Minibinder design against a Parcubacteria ribosome recycling factor

The target was ribosome recycling factor from the Parcubacteria group.

Target sequence: MLINQLIEKFKKEGGNVLEGFGAEVAGVRSNRPQPALIENLKVECPAYGTMMPLKHIATIQVSLPNNLIIQVWDKANVSACEKAIQAANLGVTTMIEGSQIRVVLPPLSQERREQIFQLIKKKAEEAKIRLRNLREDVLKEMKELFENKKITEDDKYRGKDELQKVIDEFNDKIEEIVENKRKELYE

Starting minibinder sequence: GPMTAAAIDRLARHVAREREKARRAGRPTPGLQNERDYEELIAYLRDRGADVERIKRVVRRTRRELA

The predicted pose of the binder on its target:
């Protein structure tokens, strides 16, 4: 029972690490245009007199292969939306077409793709280090439980084996995310 | 500062129109096409002191008029 509680704690916290890594990778630019690139940019809206995320004042659509089309709901906000996108320094070009903004994402160079992938690998290693630290914390708790006679030596060894299987599963999922991003960048 | 009543009404009418367009199209689009996005907008504006009950009223009224 006590060992199962520690394993479940590790699964929860390790799951949070994996989820955070996945979110970081999803927010990194790929060859495909994605609304996530711009949707949370804050726009100083003349129509409303307040700062608003782009997604709350415009509809963002993908136009393959390399465009985002921003249909700004209120014409008074169009220039402010374009300004916010340009200020974000995303390496995109913009064209205003009435109440729409066309955002053109130029193709990623071979060098830039490699830079992005190296960043992804660095973030993956950081996630694995965080999992390792969580494992060490759990191992310390297991050692204390054993020393205080709350669990047997058998319980401790089985707990350590189970913990290792769980961390291996998380590491495998991290590597799967990395490989999927590699395919997005190169294939 | 807090949004004026006129700004609130202006935003709320756009929100209502875009929600109705998405419903008629039958496809999700980015932005206020689903209830989660609408609740996020309401939470965002509430945190900034806007009269969110007015926003909700205008959205409901405008949707009825568009239907």
């Amino acid at each position: 029972m006590l060992i199962n509680q520690l394993i479940e704690k590790f699964k929860k916290e390790g799951g949070n690490v994996l989820e955070g890594f996945g979110a970081e990778v999803a927010g990194v630019r790929s060859n495909r245009p994605q609304p996530a690139l711009i949707e949370n940019l804050k726009v100083e809206c003349p129509a409303y007199g307040t700062m608003m995320p782009l997604k709350h004042i415009a509809t963002i659509q993908v136009s393959l292969p390399n465009n985002l089309i921003i249909q700004v709901w209120d014409k008074a906000n169009v220039s402010a939306c374009e300004k916010a996108i340009q200020a974000a320094n995303l390496g995109v070009t913009t064209m205003i077409e009435g109440s729409q903004i066309r955002v053109v994402l130029p193709p990623l160079s071979q060098e830039r793709r490699e830079q992005i992938f190296q960043l992804i690998k660095k973030k993956a290693e950081e996630a694995k280090i965080r999992l390792r630290n969580l494992r060490e914390d759990v191992l310390k708790e297991m050692k204390e439980l054993f020393e205080n006679k709350k669990i047997t030596e058998d319980d401790k060894y089985r707990g350590k084996d189970e913990l290792q299987k769980v961390i291996d599963e998380f590491n495998d999922k991290i590597e799967e995310i990395v490989e999927n991003k590699r395919k997005e960048l190169y294939e | 500062g807090p949004m004026t009543a006129a700004a609130i009404d202006r935003l709320a009418r756009h929100v209502a129109r875009e929600r109705e367009k998405a419903r008629r199209a039958g496809r999700p689009t980015p932005g206020l096409q689903n209830e989660r996005d609408y609740e996020e907008l309401i939470a965002y504006l509430r945190d900034r002191g806007a009269d969110v009950e007015r926003i909700k009223r205008v959205v409901r009224r405008t949707r009825r008029e568009l239907a």

All structures and binding outcomes described here were predicted by computation, and none has been measured.

The first design combined Met3Arg and Arg48Trp, and its predicted binding was much weaker than that of the starting binder. Met3, near the binder's N terminus, had rested against the target's Tyr48 and Thr50, while Arg48, on the binder's second helix, had only grazed the target's Thr50 and Met51. The mutant could not be placed on the target with confidence, so its contacts gave no basis for assigning the loss to either mutation.

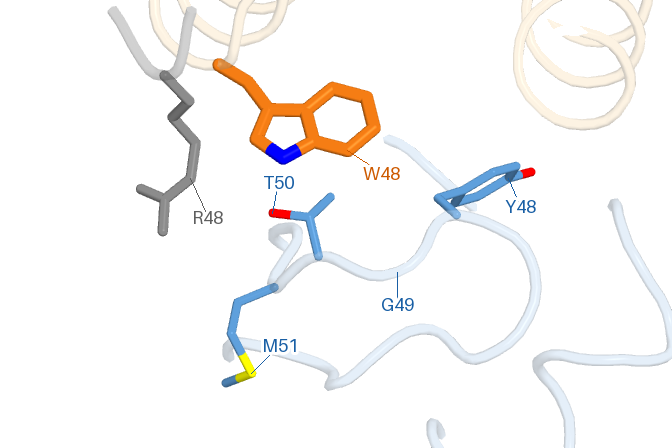
Arg48Trp beside the target's Tyr48, Gly49, Thr50 and Met51, with the old side chain in gray, the new one in orange and target residues in blue. These views use one predicted model apiece and draw its polar contacts as dashes; a bond that most other predictions lack is treated as absent in the text.

Leu45Glu with Arg48Met was predicted to be damaging relative to the start. Leu45, on the second helix, had packed against the target's Met52, but glutamate hardly reached it, and the new Met48 only brushed the target's Thr50. Elsewhere, the binder's Leu11 and Tyr44 picked up contacts with the target's Met52 and His56 respectively, while the binder's His14 lost a hydrogen bond to the target's Asp74. A carboxylate is a poor partner for a nonpolar methionine, which may have contributed, although the effect of losing the arginine could not be separated out.

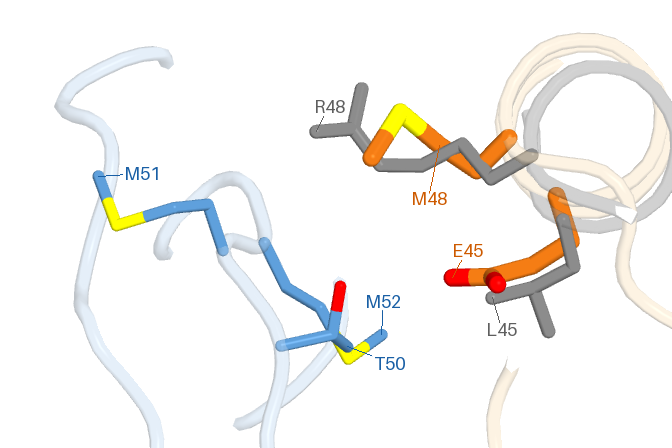
Arg48Met and Leu45Glu with the target's Thr50, Met51 and Met52.

Leu11Trp, on the binder's first helix, gave weaker predicted binding than the starting design. Leucine had lain against the target's Tyr48. Tryptophan kept that contact, reached the target's Met52 and formed a hydrogen bond to the backbone of its His56. The binder's Arg10 also gained a bond to the backbone of the target's Ala47, and its Val15 met the target's Trp73. However, Arg10 came away from Tyr48, and the binder's His14 lost both its packing and its hydrogen bond with the target's Asp74. The large indole ring probably made its own contacts at the expense of its neighbors' fit.

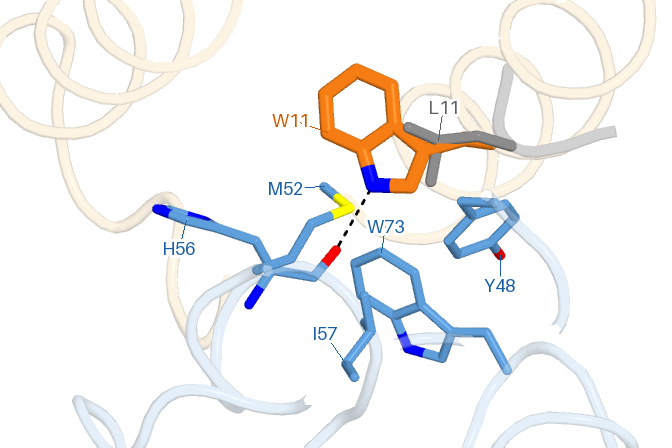
Leu11Trp among the target's Tyr48, Met52, His56, Ile57 and Trp73.

Pairing Met3Arg with Leu32Met made predicted binding much weaker than at the start. The binder's Met3 had touched the target's Tyr48 and Thr50, and Leu32, on the second helix, had lain against the target's Trp73. Neither replacement held a lasting contact. The binder's Leu11 and Val15 now met Trp73 and its Ala7 met the target's Ala47, but the Arg10 contact with Tyr48 and the His14 bond to the target's Asp74 disappeared. Giving up nonpolar packing at both mutated sites was a plausible cause, with the share of each unknown.

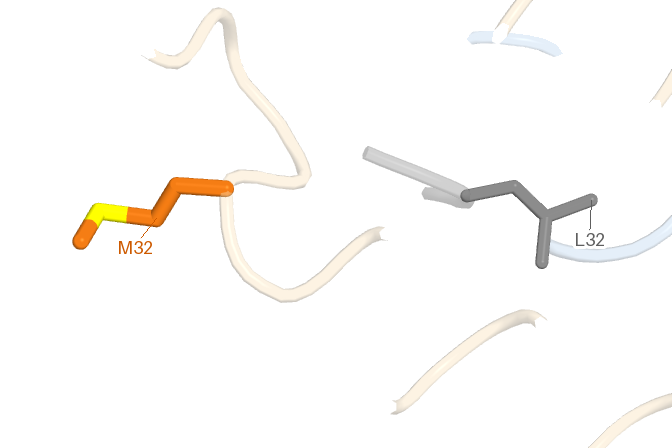
Leu32Met, with the old binder laid onto the new pose and no target residue near enough to be drawn.

Glu40Lys and Leu45Ile together were predicted to be severely damaging compared with the start. On the second helix, Glu40 had formed a salt bridge with the target's Lys55, and Leu45 had packed against the target's Met52. Both contacts vanished. Reversing the charge would be expected to turn an attraction to Lys55 into repulsion, and isoleucine, which branches closer to the backbone than leucine, may have fitted differently. Neither mutation was tested alone.

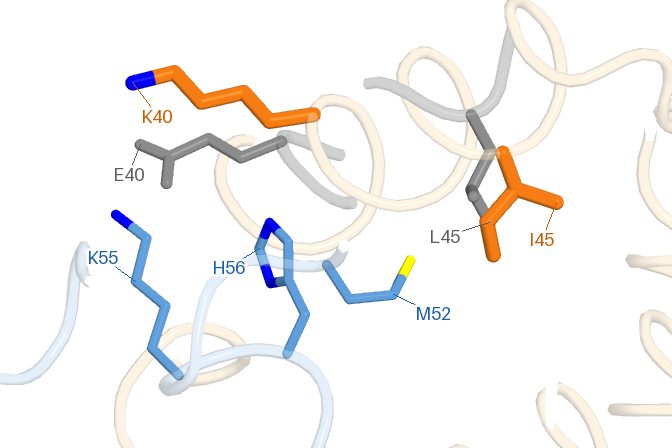
Glu40Lys and Leu45Ile with the target's Met52, Lys55 and His56.

For Pro30Met with Arg48Phe, predicted binding was far weaker than for the starting binder. Position 30, on the second helix, had no persistent target contact as either proline or methionine, and phenylalanine skimmed the target's Thr50 and Met51 much as arginine had. The differences lay elsewhere. The binder's Leu11 and Val15 gained contact with the target's Trp73, while its Arg10 lost the target's Tyr48, its His14 lost the bond to Asp74, and its Leu45 lost Met52. This suggested a shift in how the helices sat, which either mutation could have caused.

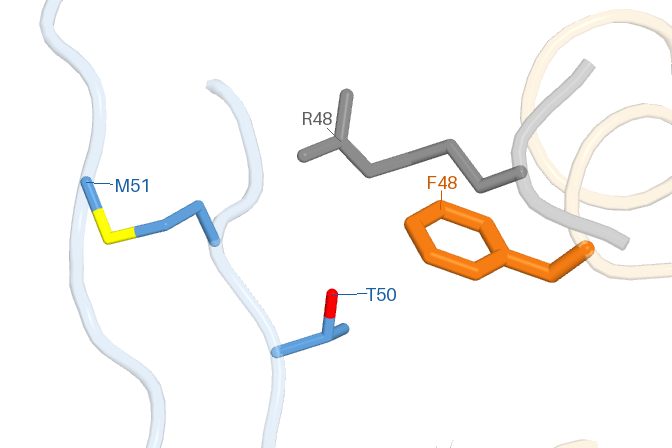
Arg48Phe next to the target's Thr50 and Met51.

Arg48Leu on its own was predicted to be highly damaging relative to the start. Like arginine, leucine made only glancing contact with the target's Thr50 and Met51. The binder's Arg10 traded its packing on the target's Tyr48 for a hydrogen bond to the backbone of Ala47. These small changes did not explain so large a loss, but the single mutation showed that Arg48 mattered more than its light contact implied. Its positive charge or hydrogen-bonding ability, absent from every replacement tried, may have been the reason.

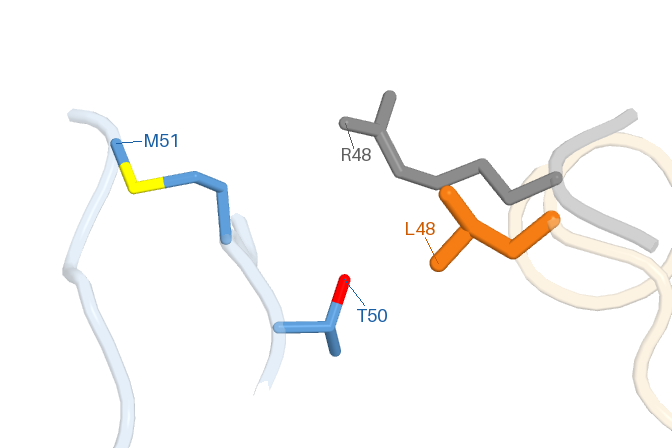
Arg48Leu next to the target's Thr50 and Met51.

His14Asn with Glu18Ala, both on the first helix, was predicted to be advantageous. His14 had packed against the target's Trp73 and Asp74, with hydrogen bonds to Asp74 and the Trp73 backbone. The smaller asparagine bonded to Asp74 and to the target's Tyr48, a role suited to an amide that can both donate and accept hydrogen bonds. Alanine gave up the bond from Glu18 to the target's Thr59 but stayed against Trp73, and the binder's Leu11 gained contact with the target's Met52. Smaller side chains may have let the helix settle more closely, though neither mutation could be credited alone. Both were carried forward in what became the best design so far, in which the binder's Arg48 also formed a hydrogen bond to the target's Thr50.

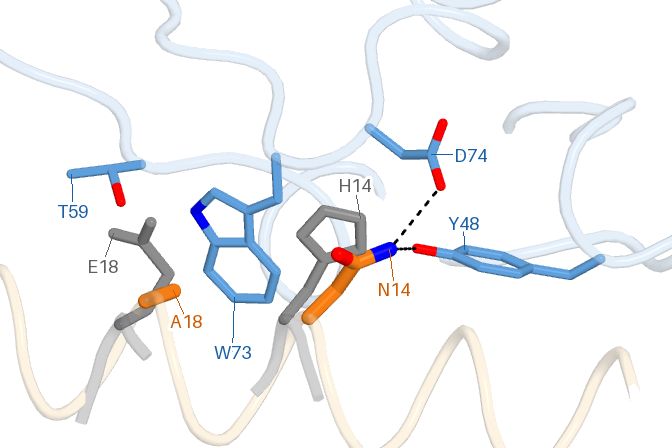
His14Asn and Glu18Ala with the target's Tyr48, Thr59, Trp73 and Asp74.

Adding Leu11Trp and Tyr44Met to that design led to much weaker predicted binding. Tyr44, on the second helix, had packed along the target strand carrying Met51, Met52 and Pro53 and had bonded to the Met51 backbone. Methionine, with neither the ring nor the hydroxyl, touched only the target's His56. Trp11 kept leucine's contacts with the target's Tyr48 and Met52 and again bonded to the His56 backbone. New contacts from the binder's Asn14 and Val15 to the target's Trp73, and from its Arg48 to the Met51 backbone, apparently did not compensate. Since Leu11Trp had been unfavorable alone, both mutations may have contributed.

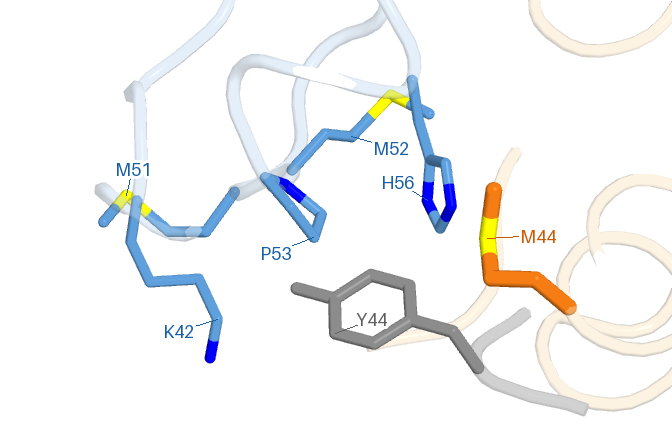
Tyr44Met with the target's Lys42, Met51, Met52, Pro53 and His56.

Leu41Ala with Tyr44Met was also predicted to be very damaging against the best design so far. Alanine still touched the target's His56, as Leu41 had from the second helix, but offered less nonpolar surface. Met44 retained only the target's Met52, losing tyrosine's backbone bond and its packing on Met51 and Pro53. The binder's Leu45 came off Met52 too, while its Asn14 and Val15 met the target's Trp73. The pair probably loosened the second helix's hold on the strand.

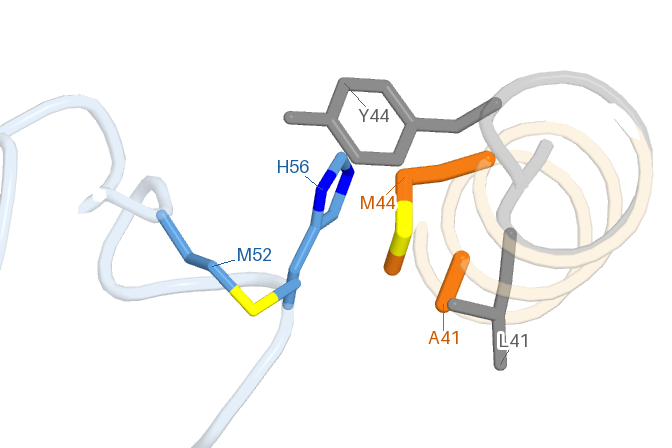
Tyr44Met and Leu41Ala with the target's Met52 and His56, the old binder laid onto the new pose.

Ala7Tyr was predicted to be tolerated, with binding about level with the best design so far. Alanine, early in the first helix, had touched the target's Tyr48, and tyrosine spread across Ala47, Tyr48 and Gly49 of the same loop. There seemed to be room for a ring at this edge of the interface, but the added contact brought no clear benefit, and Ala7 was retained.

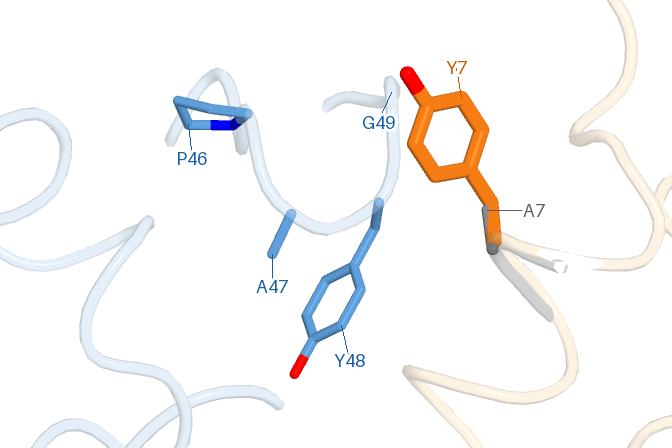
Ala7Tyr against the target's Pro46, Ala47, Tyr48 and Gly49.

Predicted binding fell far below the best design so far with Leu11Trp and Val52Thr. Tryptophan again added a bond to the target's His56 backbone to leucine's contacts with Tyr48 and Met52. The binder's position 52, on its third helix, made no lasting target contact before or after. The binder's Asn14 and Val15 reached the target's Trp73, but its Glu40 lost the salt bridge to Lys55 and its Tyr44 stopped packing on Met51. The bulky ring may have displaced the second helix, although an indirect effect of the more polar threonine could not be excluded.

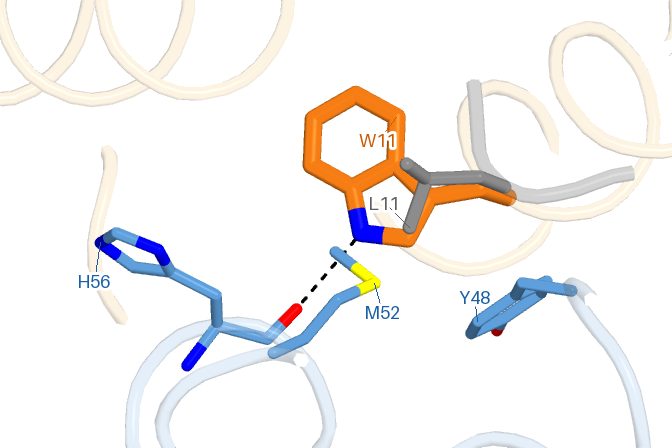
Leu11Trp with the target's Tyr48, Met52 and His56.

Leu11Trp combined with Asp37Ile was predicted to be strongly damaging compared with the best design so far. Trp11 made the same contacts as before, and the binder's Asn14 and Val15 again met the target's Trp73. Asp37, on the second helix, had been marginally in contact with the target's Lys55 and His56, whereas isoleucine stayed clear. Further along that helix, Tyr44 lost its packing on the target's Met51, Leu45 lost Met52, and Arg48 lost its bond to Thr50. Crowding by tryptophan and the removal of a negative charge near Lys55 were both possible causes.

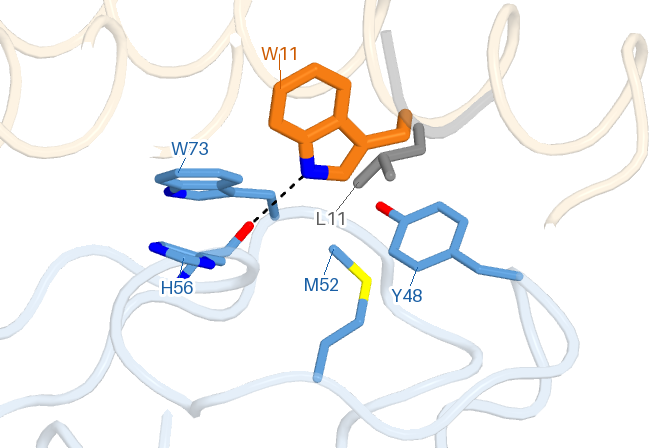
Leu11Trp with the target's Tyr48, Met52, His56 and Trp73.

With Tyr44Arg and Arg48Trp, predicted binding was much weaker than for the best design so far. Arg44 touched only the target's Pro53, without tyrosine's packing on Met51 and Met52 or its backbone bond. Trp48 lay against the target's Thr50 but did not reproduce arginine's hydrogen bond to it. The binder's Leu45 also left Met52, while its Asn14 gained contact with the target's Trp73. Even large replacements seemed unable to supply the polar pairing that the original residues had made with this strand.

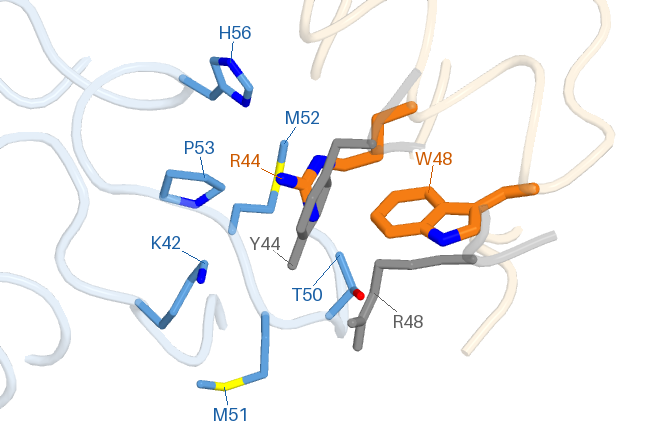
Tyr44Arg and Arg48Trp with the target's Lys42, Thr50, Met51, Met52, Pro53 and His56.

Ile55Phe gave stronger predicted binding than the best design so far and was kept. This position, on the binder's third helix, had no sustained contact with the target as either residue, so the contacts did not explain the gain. Phenylalanine may have changed the packing within the binder and thereby steadied the helices facing the target.

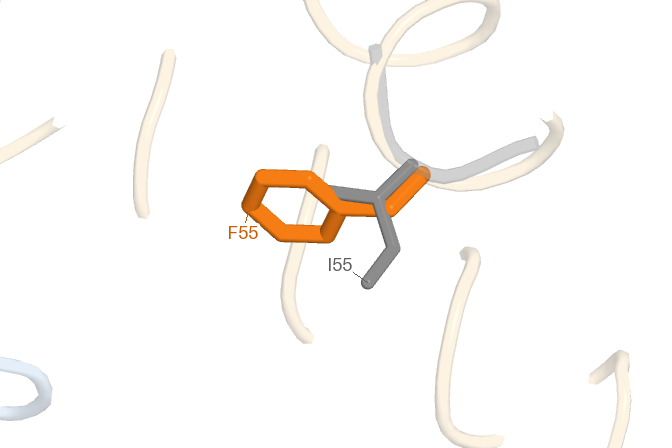
Ile55Phe, with no target residue near enough to be drawn.

The best design overall carried His14Asn, Glu18Ala and Ile55Phe. Its interface was modelled with confidence, and its predicted binding was much stronger than that of the starting binder.

Final sequence: GPMTAAAIDRLARNVARAREKARRAGRPTPGLQNERDYEELIAYLRDRGADVERFKRVVRRTRRELA

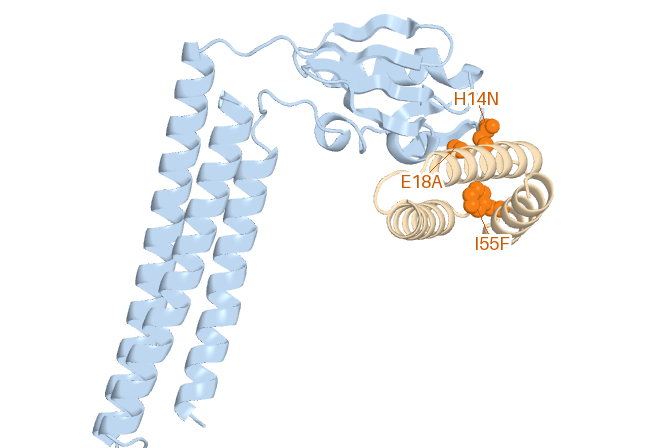
The whole final complex, with the target in pale blue, the binder in pale orange and the side chains that differ from the start as orange spheres.

On the binder's first helix, the predictions favored modest side chains around the target's Tyr48, Trp73 and Asp74. Leu11 packed on Tyr48 and Met52, Asn14 bonded to Tyr48 and Asp74, and Val15 and Ala18 lay against Trp73, with the benefit of Asn14 and Ala18 seen only as a pair. The binder's Arg10 supplied a salt bridge to Asp74 while packing on Ala47 and Tyr48, and its position 7 accepted alanine or tyrosine.

On the second helix, the predictions favored Tyr44 for its ring and its bond to the target's Met51 backbone, Arg48 beside the target's Thr50, an acidic Glu40 opposite Lys55, and a nonpolar Leu41 against His56. Phenylalanine was preferred at the binder's position 55, away from the interface. The clearest things to avoid were tryptophan at position 11, despite its extra contacts, and a nonpolar replacement for Arg48. The predictions also argued for keeping the binder's Met3, Glu40, Leu41, Tyr44 and Leu45, though these were only ever changed alongside other mutations.